# Refining an antibody Fv against an HxlR family regulator

The target, a bacterial transcriptional regulator of the HxlR family: MPTKEVCCPVEVTLKIIGGRWKVLIIHHLLNGTMRFNELQRSLTGITHRTLSRQLREMEMHQLIVRNNFNEIPPRVEYSLSPLGHSLKTILLSMDEWGRKYSAVAK

The starting antibody Fv: VH: QVQLVQSGAEVKKPGSSVKVSCKASGGTFSKLIIHWVRQAPGQGLEYLGYINVEIGLTNYNEKFKGRVTITADKSTSTAYMELSSLRSEDTAVYYCARNLPGSVDSYFDYWGQGTMVTVSS VL: DVVMTQSPLSLPVTLGQPASISCRSSQSPVYNERNLFLYWFQQRPGQSPRRLIYKASNRDSGVPDRFSGSGSGTDFTLKISRVEAEDVGVYYCMQVGVFTLTFGQGTKLEIK

Predicted starting complex, target first:
Amino acid sequence: MPTKEVCCPVEVTLKIIGGRWKVLIIHHLLNGTMRFNELQRSLTGITHRTLSRQLREMEMHQLIVRNNFNEIPPRVEYSLSPLGHSLKTILLSMDEWGRKYSAVAK
Amino acid sequence: QVQLVQSGAEVKKPGSSVKVSCKASGGTFSKLIIHWVRQAPGQGLEYLGYINVEIGLTNYNEKFKGRVTITADKSTSTAYMELSSLRSEDTAVYYCARNLPGSVDSYFDYWGQGTMVTVSS
Amino acid sequence: DVVMTQSPLSLPVTLGQPASISCRSSQSPVYNERNLFLYWFQQRPGQSPRRLIYKASNRDSGVPDRFSGSGSGTDFTLKISRVEAEDVGVYYCMQVGVFTLTFGQGTKLEIK
Repeated sequence: MPTKEVCCPVEVTLKIIGGRWKVLIIHHLLNGTMRFNELQRSLTGITHRTLSRQLREMEMHQLIVRNNFNEIPPRVEYSLSPLGHSLKTILLSMDEWGRKYSAVAK
Repeated sequence: QVQLVQSGAEVKKPGSSVKVSCKASGGTFSKLIIHWVRQAPGQGLEYLGYINVEIGLTNYNEKFKGRVTITADKSTSTAYMELSSLRSEDTAVYYCARNLPGSVDSYFDYWGQGTMVTVSS
Repeated sequence: DVVMTQSPLSLPVTLGQPASISCRSSQSPVYNERNLFLYWFQQRPGQSPRRLIYKASNRDSGVPDRFSGSGSGTDFTLKISRVEAEDVGVYYCMQVGVFTLTFGQGTKLEIK
């Protein structure tokens, strides 16, 4: 049964953006459009296969837009969709909390 | 060639339901987002909602939430829009249109031919 | 919700003369130069809508070059440099938002 009542709406958010990488990808894309290799370099430790899978899932959930410019050599860029941009406040809050926590835990 | 073909015209009584089909061909159905739009006689275009076929996720215009249900059948490459508790104001041509997830360029690049639904007592 | 406002709603034009249709969005559909969620459609009498312009300024394949789109922020324009008889119909702008999308009211173009 794909339909169920959601006790905590945060659980819906976690299903869509949960895991190690999706939040970090959104965070980088808040600053603008990036190519695949630029994203991979900014995400320390991510493999090409893992990044490709993450981006495909984010496209399916309509969080990001993939632009193929059909140039030679090929140019493919990723950016946030309107839905992806709507997560900005959430991500900035997570960033602020993490920054404060990191300062205390030193 | 991408093509969206809709079911034929319907005449319905108030209080009943209608289910309009939209069959897709010329691409991969599971990769489509199918949208529904209506147009009352002499009026503009009004958005109803969509289904992301691959994951089954739906979203509805708040105005129609509770009366509209959008589904998809991957085995027949067909999306459906069902509108319940019909009123005379629901008399309109109903269109399906598509986009591809993650593509700004693909929004409503293809439309169905439209299905006239008439609600009369 | 985002409101799309078109003007004029009725546009009588002499054959061969230019036409201009304005669309204003209550919230900007522009995220950057590559992510403009603003589209223009033409609906000829008795037909389904046909997309003319995507991303505010890009013509679809098969759309005559007399059609052009422009604009930024919240203000967008569709121009027809020289109106032809086949251009009769209703023109709609559309934006894609977070959870829904919205059409303008439509502009009916007629030949005087």

Antibody residues carry H: (heavy) or L: (light) and are numbered sequentially along each chain. Target residues have no prefix. The heavy chain meets the target's helical Met60 and His61, loop residue Gln62, and a strand bearing Val65 and Arg66. The light chain reaches further along that strand and covers a helix starting at Pro82.

All structures and binding outcomes here are computed estimates, and none has been measured. Each step modifies the template, the best design so far, and is compared with it.

## Step 1: H:G102P and H:V104L

H:Gly102 forms a backbone-to-backbone hydrogen bond with Arg66, and H:Val104 rests on Val65. What happens with proline and leucine in their places?

The pair is expected to hurt and is dropped. Proline keeps the bond and touches Glu59, Val65 and Arg66, leucine stays on Val65, and hydrogen bonds appear elsewhere. These gains do not explain the setback, though stiffness or bulk may strain the loop.

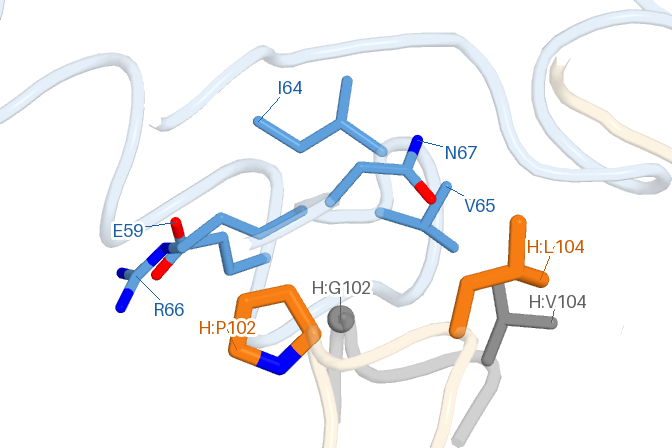
H:G102P and H:V104L near Glu59, Val65 and Arg66, with old side chains gray, new ones orange and target residues blue. The close-ups each come from a single predicted structure, whose polar contacts are dashed; some don't hold up in repeat predictions, and the text doesn't count them.

## Step 2: L:V98D

L:Val98 lies against Pro82, Leu83 and Ser86. How does a charged aspartate fare here?

It is expected to help, and L:V98D enters the template. Aspartate retains only the Ser86 contact, so a polar group may suit the surroundings of that hydroxyl better than a hydrocarbon does.

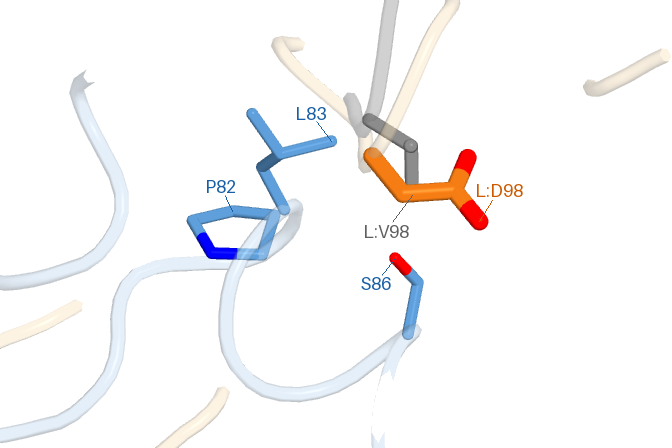
L:V98D beside Pro82, Leu83 and Ser86.

## Step 3: H:I55M and L:F99V

H:Ile55 touches His61, and L:Phe99 touches Leu83. What follows from lengthening the first and shrinking the second?

Together they are expected to hurt, so the template stands. Methionine still meets His61, but valine finds no lasting contact. Uncovering hydrophobic Leu83 is a plausible cost, although neither substitution is tested alone.

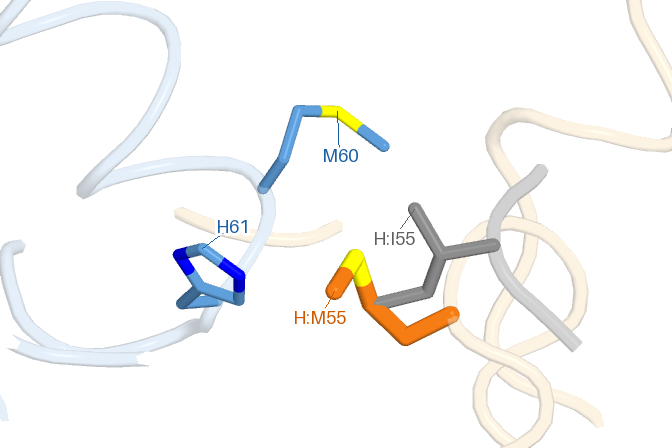
H:I55M beside Met60 and His61.

## Step 4: L:Y31L

The ring of L:Tyr31 leans on Pro82 and His85. What does a nonaromatic leucine do instead?

Little change is expected, and tyrosine stays. Leucine keeps Pro82 and exchanges His85 for Ser81, apparently an even trade.

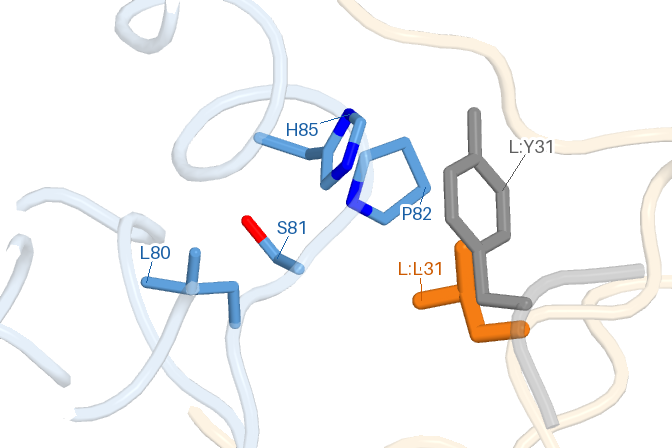
L:Y31L near Ser81, Pro82 and His85.

## Step 5: H:I33P

H:Ile33 sits against Gln62. How does the interface respond to proline?

This substitution is expected to hurt badly and is discarded. Proline still touches Gln62, but H:Pro101 leaves Met60, H:Gly102 loses its bond to Arg66, and light-chain contacts rearrange. Proline restricts the backbone and lacks an amide hydrogen, so it may distort the support for neighboring loops.

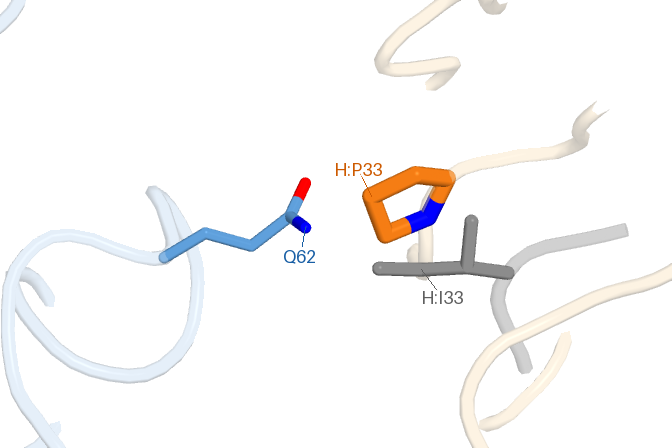
H:I33P next to Gln62.

## Step 6: H:P101Q

H:Pro101 contacts Met60 from the third heavy-chain loop. Does flexible, polar glutamine make a difference?

The expected effect is negligible, leaving proline in place. Glutamine also reaches Met60, suggesting that this contact does not require a ring.

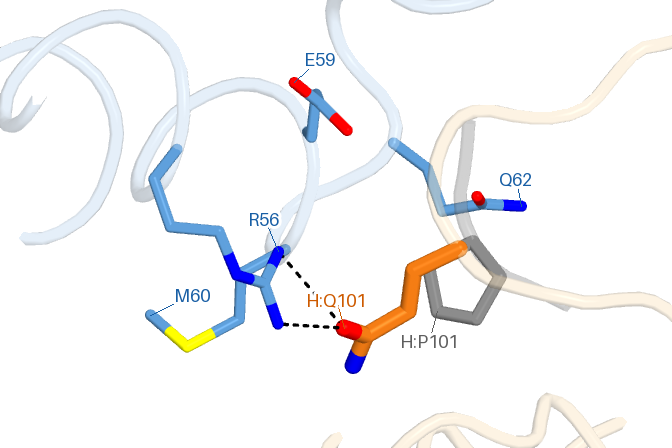
H:P101Q near Glu59, Met60 and Gln62.

## Step 7: H:I33T and H:Y107N

In the template, H:Ile33 touches Gln62 while H:Tyr107 hydrogen-bonds to it. What if both become smaller polar residues?

The combination is expected to hurt severely and is not kept. No reliable binding arrangement emerges, so there are no new contacts to interpret. Shrinking both may remove too much support around Gln62.

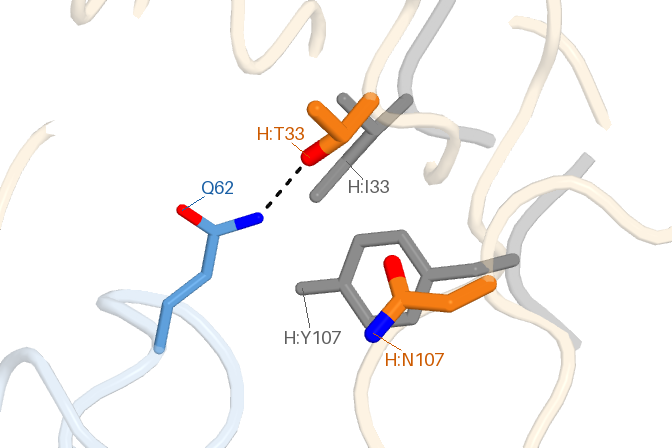
H:I33T and H:Y107N with Gln62.

## Step 8: L:R34W

L:Arg34 lies on Phe69 and forms a salt bridge with Glu77, but sits near the positive Arg75. How does uncharged tryptophan compare?

It is expected neither to help nor to hurt, and arginine remains. Tryptophan keeps only the Phe69 contact. Losing an attraction and a repulsion together may roughly cancel.

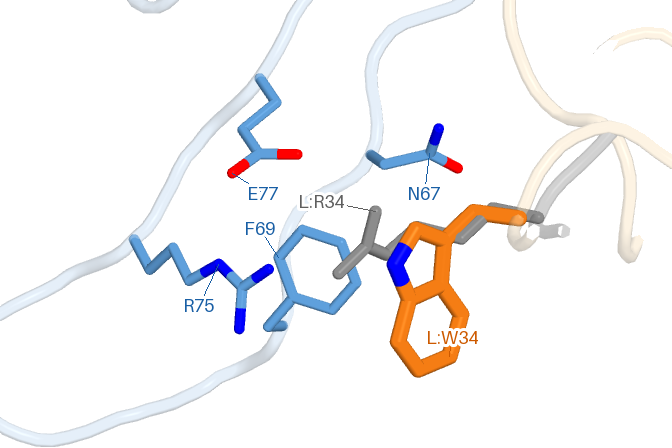
L:R34W among Phe69, Arg75 and Glu77.

## Step 9: H:E54M and H:G102Y

H:Glu54 touches Met60, and H:Gly102 bonds to the Arg66 backbone. What do methionine and tyrosine bring?

They are expected to hurt, and neither is retained. Methionine stays on Met60, while tyrosine preserves the bond and presses against Glu59 and Arg66. H:Asn52 gains a bond to Gln62, but H:Pro101 loses Met60. The large ring may displace its loop, though methionine's share is unknown.

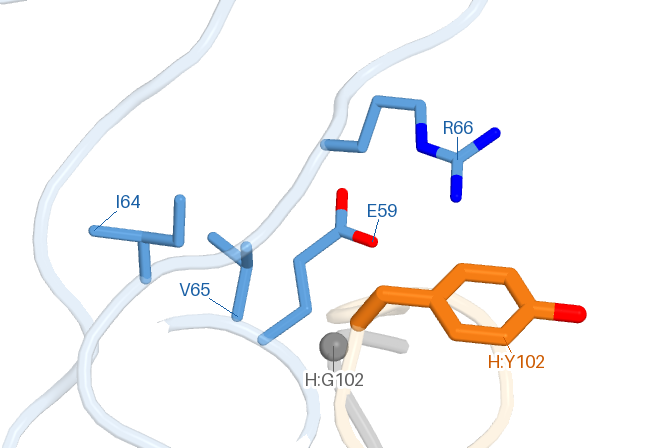
H:G102Y near Glu59, Val65 and Arg66.

## Step 10: H:I55V

H:Ile55 rests on His61. What comes of valine, similarly branched but one carbon smaller?

The trim is expected to help, so H:I55V joins the template. Valine touches both Met60 and His61, and H:Leu57 now reaches Ile16. The shorter side chain probably lets this loop settle closer to the target.

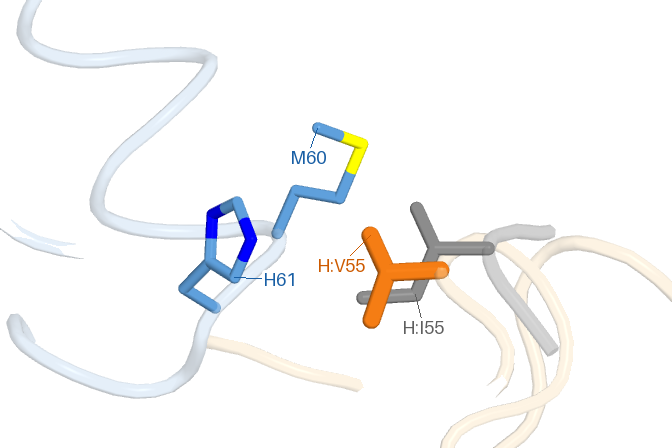
H:I55V with Met60 and His61.

## Step 11: H:L57W and L:Y31L

H:Leu57 contacts Ile16, while L:Tyr31 covers Pro82 and His85. How do tryptophan and leucine perform in these respective positions?

This pairing is expected to hurt and is set aside. Tryptophan spreads across Lys15, Ile16 and His61, and leucine meets Ser81 and Pro82. Since L:Y31L alone is neutral on an earlier template, the bulky tryptophan is the likelier cause, despite its added contacts.

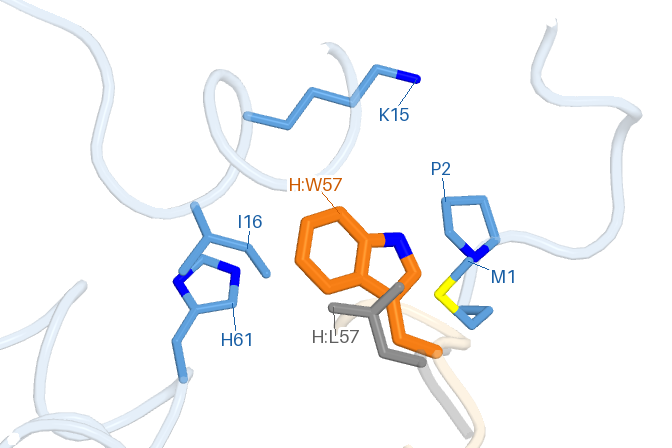
H:L57W near Lys15, Ile16 and His61.

## Step 12: L:R34S

L:Arg34 still touches Phe69, close to both Glu77 and Arg75. Does a small serine alter the balance?

No real change is expected, so the template holds. Serine touches Phe69 and has neither charge interaction. With tryptophan also neutral, side-chain size seems to matter little here.

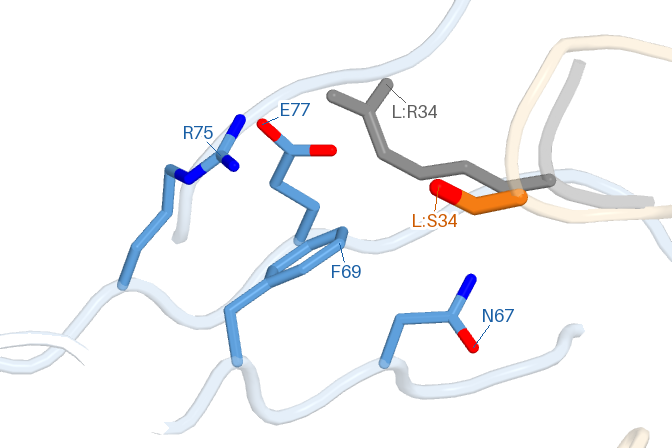
L:R34S near Phe69, Arg75 and Glu77.

## Step 13: L:Y31S

L:Tyr31 offers Pro82 and His85 a broad surface. What happens when serine keeps a hydroxyl but removes the ring?

Predicted binding stays about level, and serine is not adopted. It hydrogen-bonds to the Leu80 backbone, which may offset the lost packing, or the ring may simply contribute little.

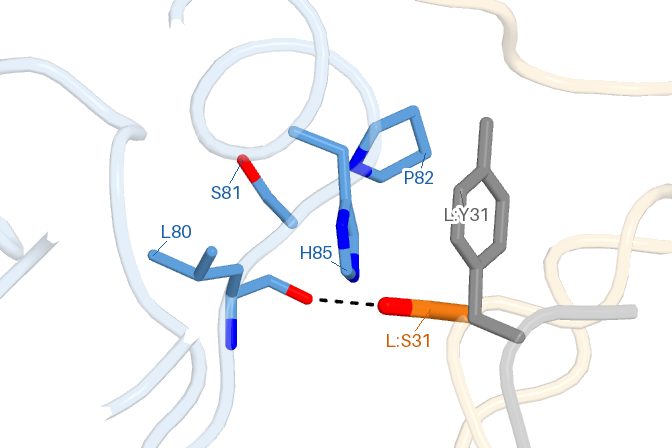
L:Y31S beside Leu80, Pro82 and His85.

## Step 14: H:E54V and L:F37W

H:Glu54 lies against Met60, and L:Phe37 against Pro82. What results from valine at the first site and tryptophan at the second?

The two are expected to help, and both enter the template. Valine keeps Met60, while tryptophan spans Val65, Ser81 and Pro82. Elsewhere, H:Tyr107 bonds to Gln62, L:Asp98 reaches Leu83, and L:Asn35 trades its Asn67 bond for one to the Leu80 backbone. A nonpolar partner may suit Met60, and a wider ring may fill space better, but their contributions cannot be separated.

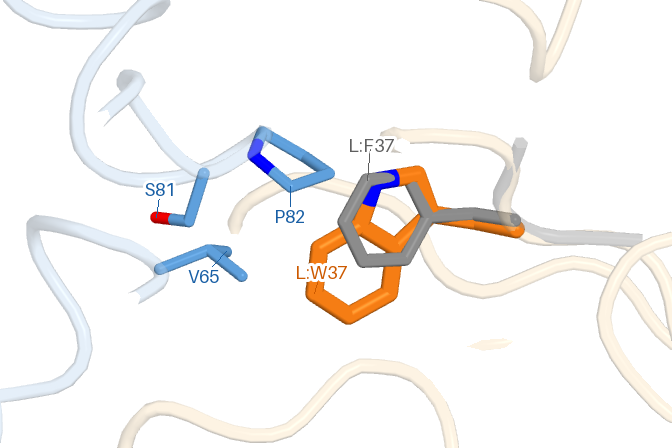
L:F37W with Val65, Ser81 and Pro82.

## Step 15: H:I33T

H:Ile33 remains against Gln62. What does threonine do on its own?

It is expected to make little difference, and isoleucine stays. Threonine has no persistent target contact, and Gln62 swaps a hydrogen bond with H:Asn99 for one with the H:Gly102 backbone. This suggests that the loss in step 7 comes from H:Y107N or the combination, although the template has since changed.

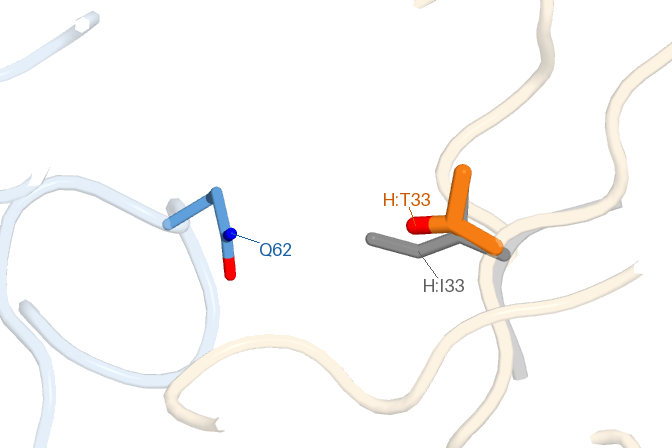
H:I33T beside Gln62.

## Step 16: H:G102A and H:Y107R

H:Gly102 bonds to the Arg66 backbone, and H:Tyr107 to Gln62. How do alanine and arginine compare?

These substitutions are expected to hurt and are left behind. Alanine touches Glu59 but loses the backbone bond. Arginine still bonds to Gln62, whereas H:Asn99 no longer does. Every replacement of this glycine accompanies a setback, hinting at limited room, but each comes with a second substitution.

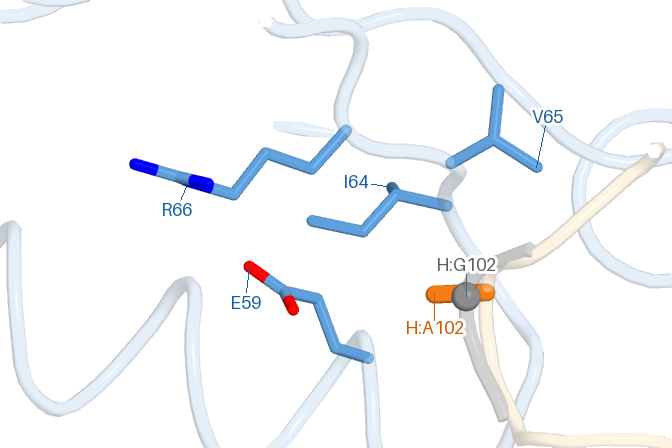
H:G102A near Glu59, Val65 and Arg66.

## Step 17: L:Y31E

L:Tyr31 still contacts Pro82 and His85. What is the effect of negatively charged glutamate?

The expected outcome is essentially unchanged, so tyrosine is retained. Glutamate only grazes His85 and Lys88. Among several light-chain shifts, L:Val30 moves onto Pro82 and His85, perhaps standing in for the ring.

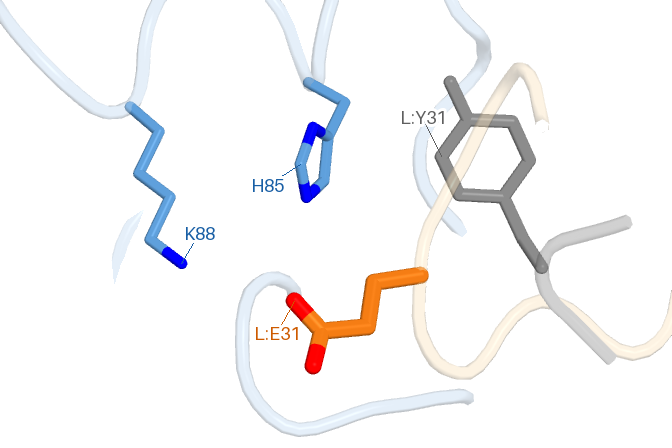
L:Y31E near His85 and Lys88, with the old binder laid onto the new pose.

## Step 18: H:Y107F

H:Tyr107 hydrogen-bonds to Gln62. What happens when phenylalanine removes its hydroxyl?

Neither gain nor loss is expected, and the template is unchanged. Phenylalanine merely brushes Gln62, so the bond appears dispensable. The ring may matter more, though both nonaromatic replacements are tested only in pairs.

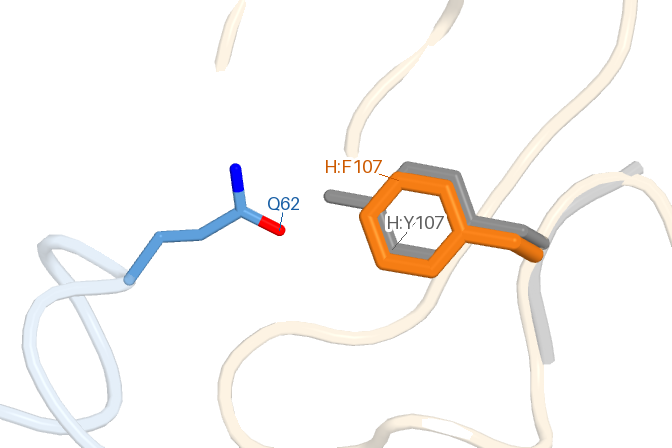
H:Y107F next to Gln62.

## The design with H:E54V, H:I55V, L:F37W and L:V98D

The best design overall comes from step 14: VH: QVQLVQSGAEVKKPGSSVKVSCKASGGTFSKLIIHWVRQAPGQGLEYLGYINVVVGLTNYNEKFKGRVTITADKSTSTAYMELSSLRSEDTAVYYCARNLPGSVDSYFDYWGQGTMVTVSS VL: DVVMTQSPLSLPVTLGQPASISCRSSQSPVYNERNLWLYWFQQRPGQSPRRLIYKASNRDSGVPDRFSGSGSGTDFTLKISRVEAEDVGVYYCMQVGDFTLTFGQGTKLEIK

Together, its four substitutions are expected to help greatly relative to the start, and its interface is modelled with confidence.

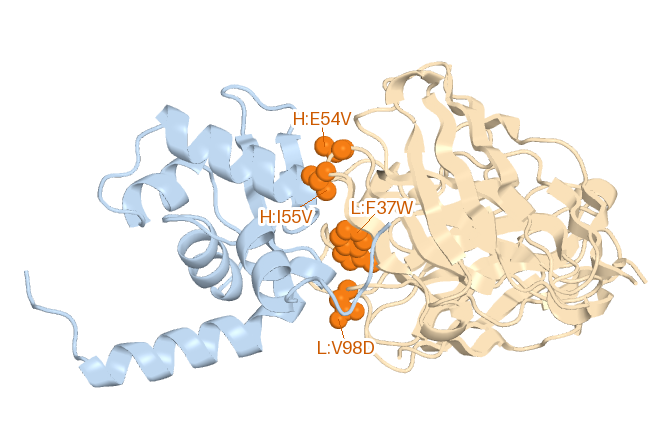
The whole final complex, with the target pale blue, the binder pale orange and side chains that differ from the start as orange spheres.

## What this target wants from a binder

At Met60 and His61, the predictions favor compact nonpolar side chains: H:Val55, and H:Val54 when paired with the broad L:Trp37 over Val65, Ser81 and Pro82. They favor aspartate at L:98 beside Ser86. More tentatively, they support keeping L:Phe99 on Leu83, a medium-sized H:Leu57 on Ile16, an aromatic H:107 near Gln62, and H:Gly102 bonded to the Arg66 backbone.

Positions L:31 and L:34 tolerate varied chemistry without predicted benefit, while H:101 accepts glutamine and H:33 accepts threonine. The predictions argue most strongly against proline at H:33 and against small polar residues at H:33 and H:107 together. Extra bulk at H:57 or H:102 also looks unfavorable, even where it adds contacts.